# Computed edits to a nanobody against an ASCH domain-containing protein

The target is an ASCH domain-containing protein known from marine sediment metagenome data, and the sequence used may be one domain of it. The binder is a nanobody, a single antibody domain that meets its target largely through loops called CDRs. Residues are numbered sequentially along each chain shown.

Target sequence: MTTKILYLTLKRKWFDLIAKGEKRIEYREVKPYWTRRLLDKDGIIKAFDEIHFRNGYGKDAPLLKTEWWGMVENNGMYEILIGDVIK

The site lies mostly on strands, with R24 in a neighbouring loop. It combines a greasy, aromatic surface, including W69, G70, V72 and L81, with the acids E67, E79 and D84.

Starting binder sequence: QVQLQESGGGLVQAGGSLRLSCAASGRTISDYNMGWFRQAPGKEREFVAAIIALPGKTKYVDSVKGRFTISRDNSKNTVYLEMNSLKPEDTAVYYCGAADFRSGDLYNADDYDYWGQGTQVTVSS

Structure prediction before any mutation:
Amino acid sequence: MTTKILYLTLKRKWFDLIAKGEKRIEYREVKPYWTRRLLDKDGIIKAFDEIHFRNGYGKDAPLLKTEWWGMVENNGMYEILIGDVIK
Amino acid sequence: QVQLQESGGGLVQAGGSLRLSCAASGRTISDYNMGWFRQAPGKEREFVAAIIALPGKTKYVDSVKGRFTISRDNSKNTVYLEMNSLKPEDTAVYYCGAADFRSGDLYNADDYDYWGQGTQVTVSS
Repeated sequence: MTTKILYLTLKRKWFDLIAKGEKRIEYREVKPYWTRRLLDKDGIIKAFDEIHFRNGYGKDAPLLKTEWWGMVENNGMYEILIGDVIK
Repeated sequence: QVQLQESGGGLVQAGGSLRLSCAASGRTISDYNMGWFRQAPGKEREFVAAIIALPGKTKYVDSVKGRFTISRDNSKNTVYLEMNSLKPEDTAVYYCGAADFRSGDLYNADDYDYWGQGTQVTVSS
């Protein structure tokens, strides 16, 4: 069974707050780029297992893994629910 | 508003099993993270298990892992706690709680918005 991962890049401030467990919701605008990444062709939220956050784009950029606890759409935003940090 | 009612408690010998139920009314449990907590006399209410609303992922306190199983049945609007290999240390009033699916601290009783009245579980040695 292949682990389904959502990959996100964040600035250091938000990355650090997620690492502490202090930020539990990540926001993205409801726009085609994010809709294609978060919903399947039938408009159903993809069934991710984990979220992998990087602080930067390089191969060696710091990496933080959390559980995926779901997503809702609210007021033009996708609200990504960040679960527990995975070690 | 959500109303919760626990059932299934009772007296059981060590090594025995019980199944607790938490029937919800007012709203469907699909919008809530659901948790079980327990409180022994003179102690704080402690986290036992939770089931997260959207992905259905489960969490347990270490002392019950492998012995207790939380599950839910959305068609019956009910959450269950199956308790196996019960020990005297499991003796407590067990409470079912519901927290908004956006709540991130499922281990803290203060994050739960709705509670049942509790059901007594007594495990004799």

In the starting model, two binder loops made the contacts. From CDR2, I52, P55 and K57 packed against W69, L54 lay against G70 and L81, and K59 formed salt bridges with E67 and D84; K57 also touched E67. From CDR3, F101 packed on V72 and L81, R102 paired with E79 and packed on I25, the backbone of G104 hydrogen-bonded to R24, L106 packed on W69, and Y107 hydrogen-bonded to D84.

Structures and outcomes alike are computed: a model's score of the interface, not a laboratory assay, settled how each variant was labelled. Each variant was compared with the best design so far, which changed only when a variant ranked above it.

## 1. I52P

The I52P variant's affinity for the target was estimated to be far lower than that of the best design so far, which stayed unchanged. In that design, the binder's I52 packed on the target's W69 from CDR2. With proline there, the model no longer placed the binder with confidence, so no replacement contact can be described. Proline is smaller than isoleucine and probably covered the broad tryptophan less well.

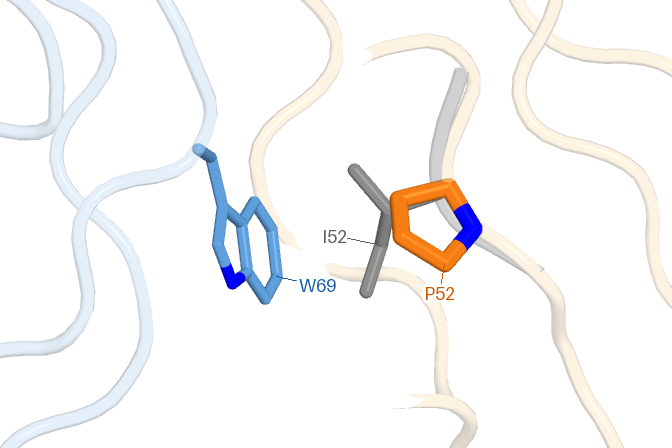
The I52P edit beside W69 of the target, with the old side chain in gray, the new one in orange and the target's residue in blue. Each close-up shows one of several predicted models, with close polar atoms joined by dashes; a bond that most other predictions lack is treated as absent in the text.

## 2. I52K + G104S + L106F

With I52K + G104S + L106F, the binder was predicted to bind the target far less avidly, and the edits were not kept. Before them, I52 and L106 both packed on the target's W69, while the backbone of G104 hydrogen-bonded to R24. None of these contacts could be read afterwards, because the predicted placement had become unreliable. I52K put a charge where a greasy side chain had met W69, a plausible source of trouble, but the three edits came together and their effects cannot be separated.

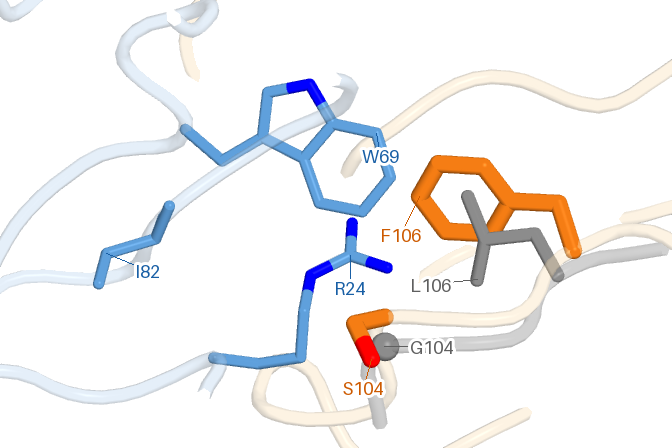
The G104S and L106F edits, with R24, W69 and I82 of the target.

## 3. F101I

In the event of F101I, affinity for the target was predicted to increase, and the edit was carried forward. The binder's F101, in CDR3, had packed on V72 and L81 of the target. I101 kept the contact with L81 but lost the one with V72, while L54 in CDR2 gained packing on M71. Isoleucine is smaller than phenylalanine yet still greasy, so it suited L81; the new L54 contact may have made up for the loss at V72.

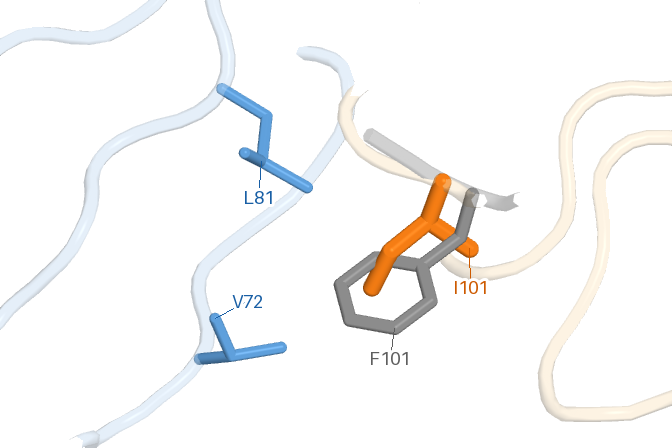
The F101I edit, with V72 and L81 of the target.

## 4. I52F + K59S + Y107N

I52F + K59S + Y107N was predicted to yield a binder that, compared to the best design so far, gripped the target far less firmly. That design was retained. In it, I52 packed on W69, K59 formed salt bridges with E67 and D84, and Y107 hydrogen-bonded to D84. The variant had no dependable pose in which to look for these contacts. Serine carries no charge, so K59S would have removed the means of pairing with two target acids. That probably hurt, but the shares of I52F and Y107N remain unknown.

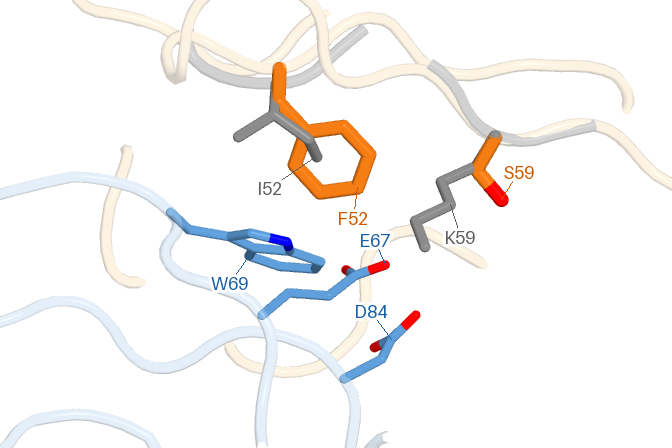
The I52F and K59S edits, with E67, W69 and D84 of the target.

## 5. I52S

The I52S variant's affinity for the target was estimated to be far lower than that of the best design so far, and I52 was retained. This was a single edit, so the predicted loss belongs to it alone. I52 had packed on the target's W69; with serine, the model again gave no trustworthy placement. Serine is small and polar, and it probably offered W69 too little greasy surface.

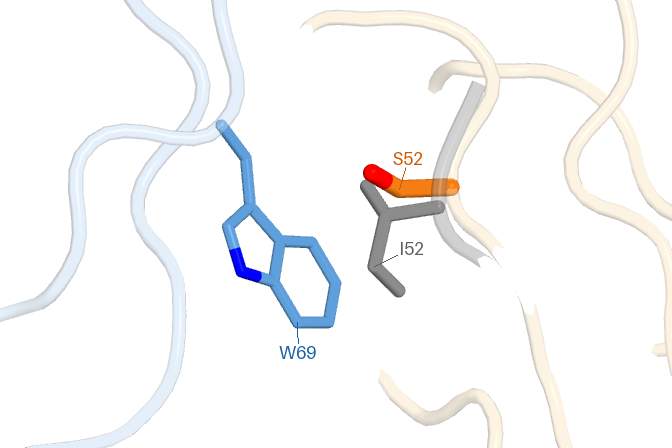
The I52S edit, with W69 of the target.

## 6. G104W

With G104W, the binder was predicted to bind the target less avidly, though the drop was not among the large ones. The edit was dropped. G104 had offered its backbone to R24 through a hydrogen bond. W104 packed on R24 instead, without that bond, and P55 gained a contact with W68. The added packing evidently did not compensate in the prediction, perhaps because the lost hydrogen bond mattered more.

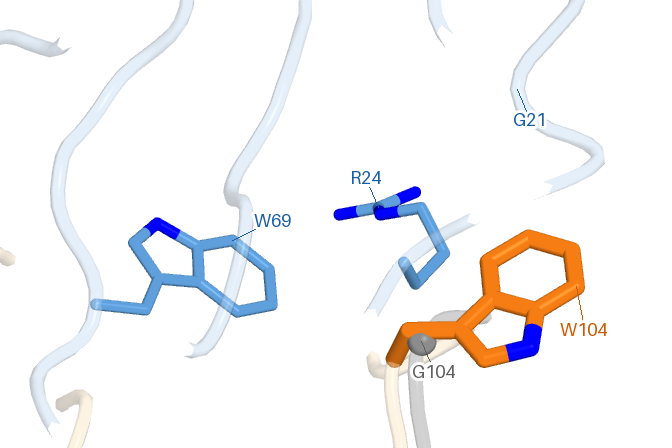
The G104W edit, with G21, R24 and W69 of the target.

## 7. I52S + R102E + L106Y

In the event of I52S + R102E + L106Y, affinity for the target was predicted to decrease greatly, and the best design so far stood. It had I52 and L106 on W69, and R102 both packed on I25 and paired with E79. The model could not settle the variant on the site. I52S had already been enough for a large predicted loss by itself, so this result says little about L106Y. R102E set a negative charge near the negative E79, which would be expected to repel, but that effect was not isolated.

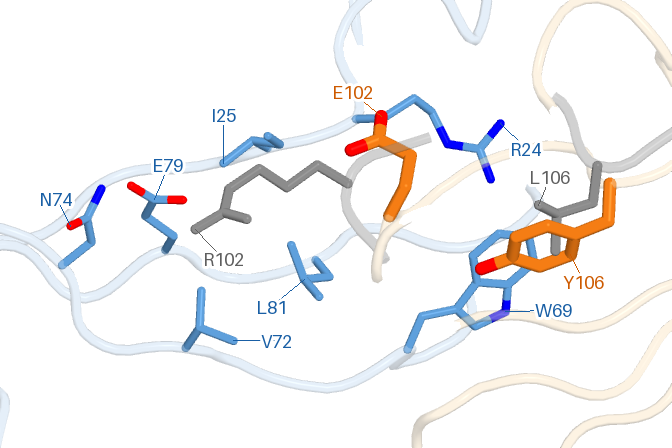
The R102E and L106Y edits, with R24, I25, W69, V72, N74, E79 and L81 of the target.

## 8. D100S + R102Y + G104R

D100S + R102Y + G104R was predicted to yield a binder that, compared to the best design so far, gripped the target more firmly. All three edits were carried forward. Residue 100 had no steady contact with the target before or after. R102 had packed on I25 and formed a salt bridge with E79; Y102 gave up the salt bridge but hydrogen-bonded to E79 and packed on I25, E79 and L81. R104 kept the backbone hydrogen bond to R24 and added packing on it. Tyrosine's ring and hydroxyl suit a patch that is part greasy, part acidic, but the gain belongs to the group of edits, not to any one of them.

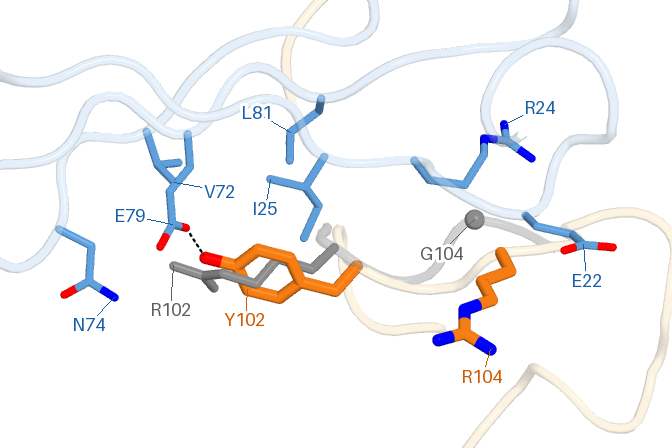
The R102Y and G104R edits, with E22, R24, I25, V72, N74, E79 and L81 of the target.

## 9. L54I + Y102R + Y107W

The L54I + Y102R + Y107W variant's affinity for the target was estimated to be far lower than that of the best design so far, so none of the edits was kept. Before them, L54 packed on G70 and M71, Y102 on I25, E79 and L81 with a hydrogen bond to E79, and Y107 packed on and hydrogen-bonded to D84. The variant's pose was too uncertain to show what replaced them. Y102R restored the starting residue, which had been compatible with a confident pose in the earlier designs. The contacts do not show which edit, or which combination, caused the loss.

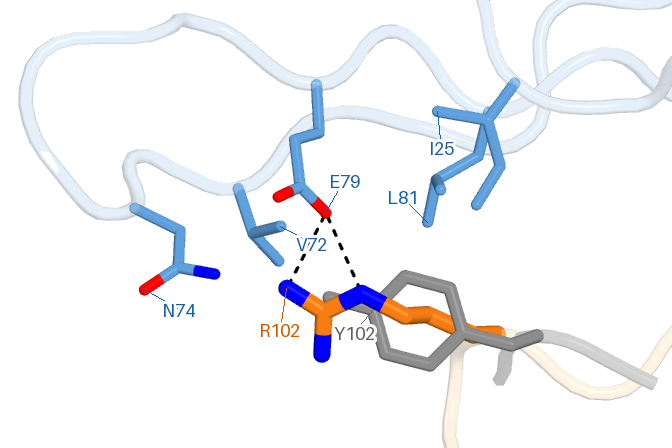
The Y102R edit, with I25, V72, N74, E79 and L81 of the target.

## 10. P55V

With P55V, the binder was predicted to bind the target more avidly, and valine was carried forward. P55 had packed on the target's W69 from CDR2, and V55 did the same. The differences appeared elsewhere: L54 added packing on L81, and the side chain of R104 gained a hydrogen bond to the backbone of E22. Valine is also greasy, which fits the preserved contact with W69. The gain may have come through those neighbouring contacts, though why they formed is not clear.

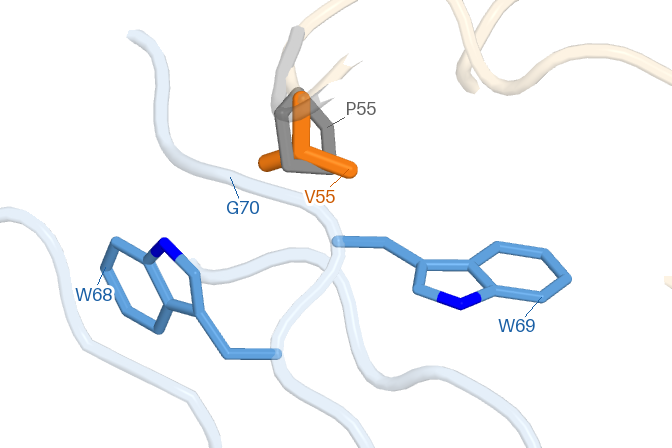
The P55V edit, with W68, W69 and G70 of the target.

## 11. I52F + Y102G + Y107A

In the event of I52F + Y102G + Y107A, affinity for the target was predicted to fall sharply, leaving the best design so far in place. There, I52 packed on W69, Y102 packed on I25, E79 and L81 and hydrogen-bonded to E79, and Y107 packed on and hydrogen-bonded to D84. No pose was firm enough to trace these contacts in the variant. Glycine and alanine lack the ring and hydroxyl of tyrosine, so contacts with both E79 and D84 were probably weakened. The part played by I52F cannot be told apart.

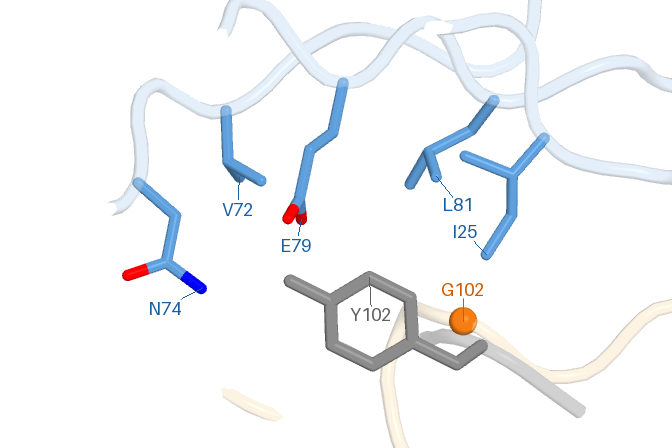
The Y102G edit, with I25, V72, N74, E79 and L81 of the target.

## 12. R104D

R104D was predicted to yield a binder that, compared to the best design so far, gripped the target less firmly, and R104 was retained. Both residues packed on the target's R24, and both kept the backbone hydrogen bond to it. What disappeared was the side chain's hydrogen bond to the backbone of E22. Aspartate's charge is opposite to that of R24, which might have been expected to help, so the lost link to E22 is the likelier reason for the decline.

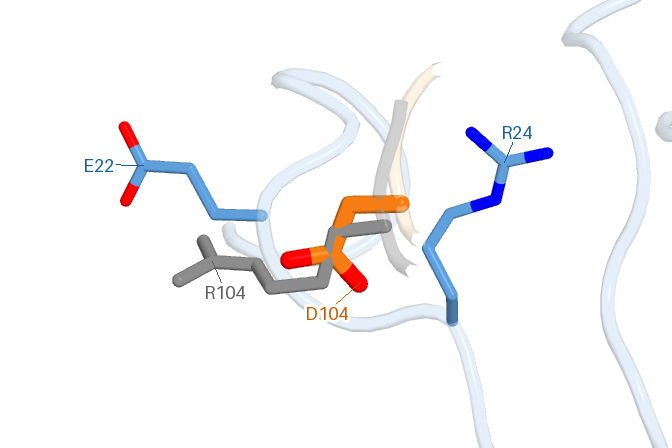
The R104D edit, with E22 and R24 of the target.

## 13. I52V + K57D + Y107G

The I52V + K57D + Y107G variant's affinity for the target was estimated to be far lower than that of the best design so far, which did not change. In that design, I52 packed on W69, K57 packed on and formed a salt bridge with E67, and Y107 packed on and hydrogen-bonded to D84. The variant was not placed confidently. K57D set an acid facing an acid, so repulsion from E67 probably contributed. Valine is greasy like isoleucine, but this combination cannot show whether it would serve at position 52.

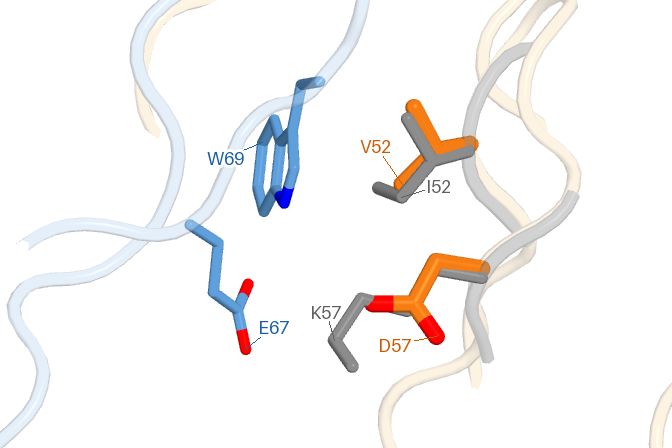
The I52V and K57D edits, with E67 and W69 of the target.

## 14. I52E

With I52E, the binder was predicted to bind the target far less avidly, and isoleucine stayed. I52 had packed on the target's W69, and the model found no convincing pose once glutamate replaced it. This edit stood alone, so the loss can be assigned to it. A negative charge is a poor substitute for a greasy side chain against tryptophan, and the acid E67 is also part of this site.

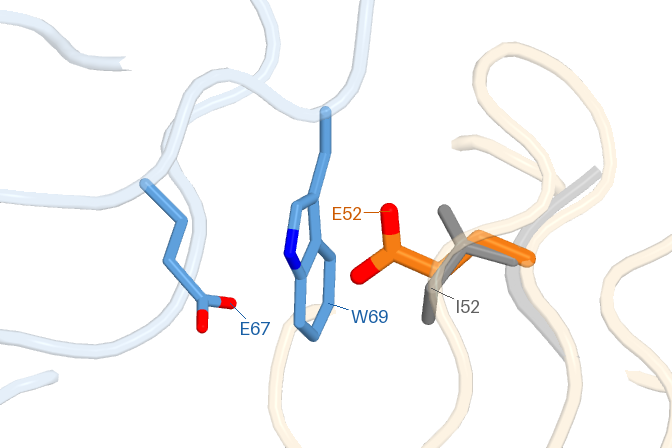
The I52E edit, with E67 and W69 of the target.

## 15. L106V

In the event of L106V, affinity for the target was predicted to stay about the same, so L106 remained in the best design so far. L106 packed on the target's W69 from CDR3, and V106 did too. Both side chains are greasy, and valine's slightly smaller size apparently made little difference.

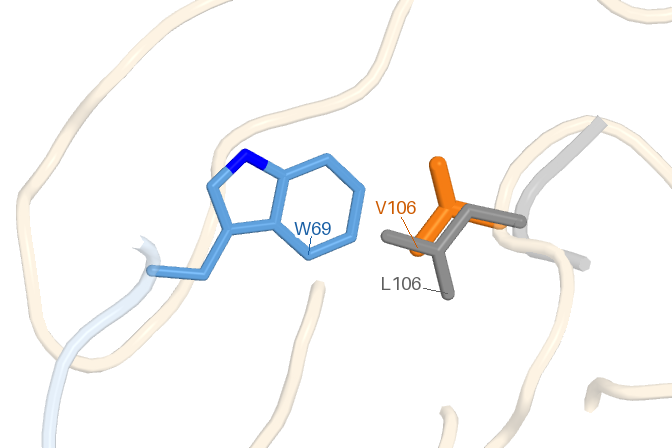
The L106V edit, with W69 of the target.

## 16. K57P

K57P was predicted to yield a binder that, compared to the best design so far, gripped the target less firmly, and K57 was kept. K57 had packed on E67 and formed a salt bridge with it. P57 still packed on E67, but proline has no charge with which to pair, and L54 also lost its contact with L81. The missing salt bridge probably explains at least part of the decline.

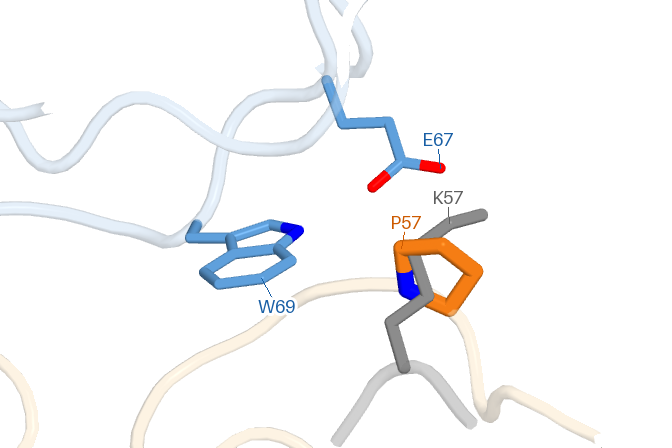
The K57P edit, with E67 and W69 of the target.

## The final design

The overall best design carries F101I, D100S, R102Y, G104R and P55V, and its predicted affinity is far higher than that of the starting binder. The model places it confidently.

Final binder sequence: QVQLQESGGGLVQAGGSLRLSCAASGRTISDYNMGWFRQAPGKEREFVAAIIALVGKTKYVDSVKGRFTISRDNSKNTVYLEMNSLKPEDTAVYYCGAASIYSRDLYNADDYDYWGQGTQVTVSS

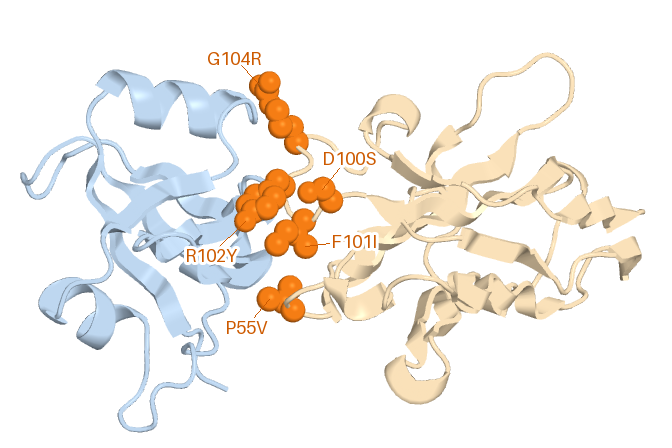
The whole final complex, with the target in pale blue, the binder in pale orange and the side chains that differ from the start as orange spheres.

## What this target wants from a binder

The predictions favor a greasy centre built around the target's W69. Position 52 is the most sensitive one tested: isoleucine held it throughout, while proline, serine and glutamate each brought a large predicted loss on their own. Lysine, phenylalanine and valine were tried there only alongside other edits, so their own effects remain open. Position 106 was more tolerant, with leucine and valine about equal, and at position 55 valine was preferred to proline. At position 101, isoleucine was preferred to phenylalanine beside L81.

Around that centre, the predictions favor side chains that answer the target's acids. Lysine at 57 suits E67, and its replacement by proline was unfavorable. Lysine at 59, paired with E67 and D84, and tyrosine at 107, bonded to D84, look worth keeping, although they were altered only in combinations. Tyrosine at 102 reaches both E79 and the greasy residues nearby, but it arrived with two other edits, so its own contribution is uncertain.

At position 104, arginine was preferred to aspartate; it reaches the backbone of E22 while its own backbone bonds to R24. Tryptophan, tried there in place of glycine, was unfavorable. The clearest things to avoid are small, polar or acidic replacements for I52 and the loss of positive charge at 57. An acid facing E67 or E79 is also a poor prospect on charge grounds, though no variant tested that alone.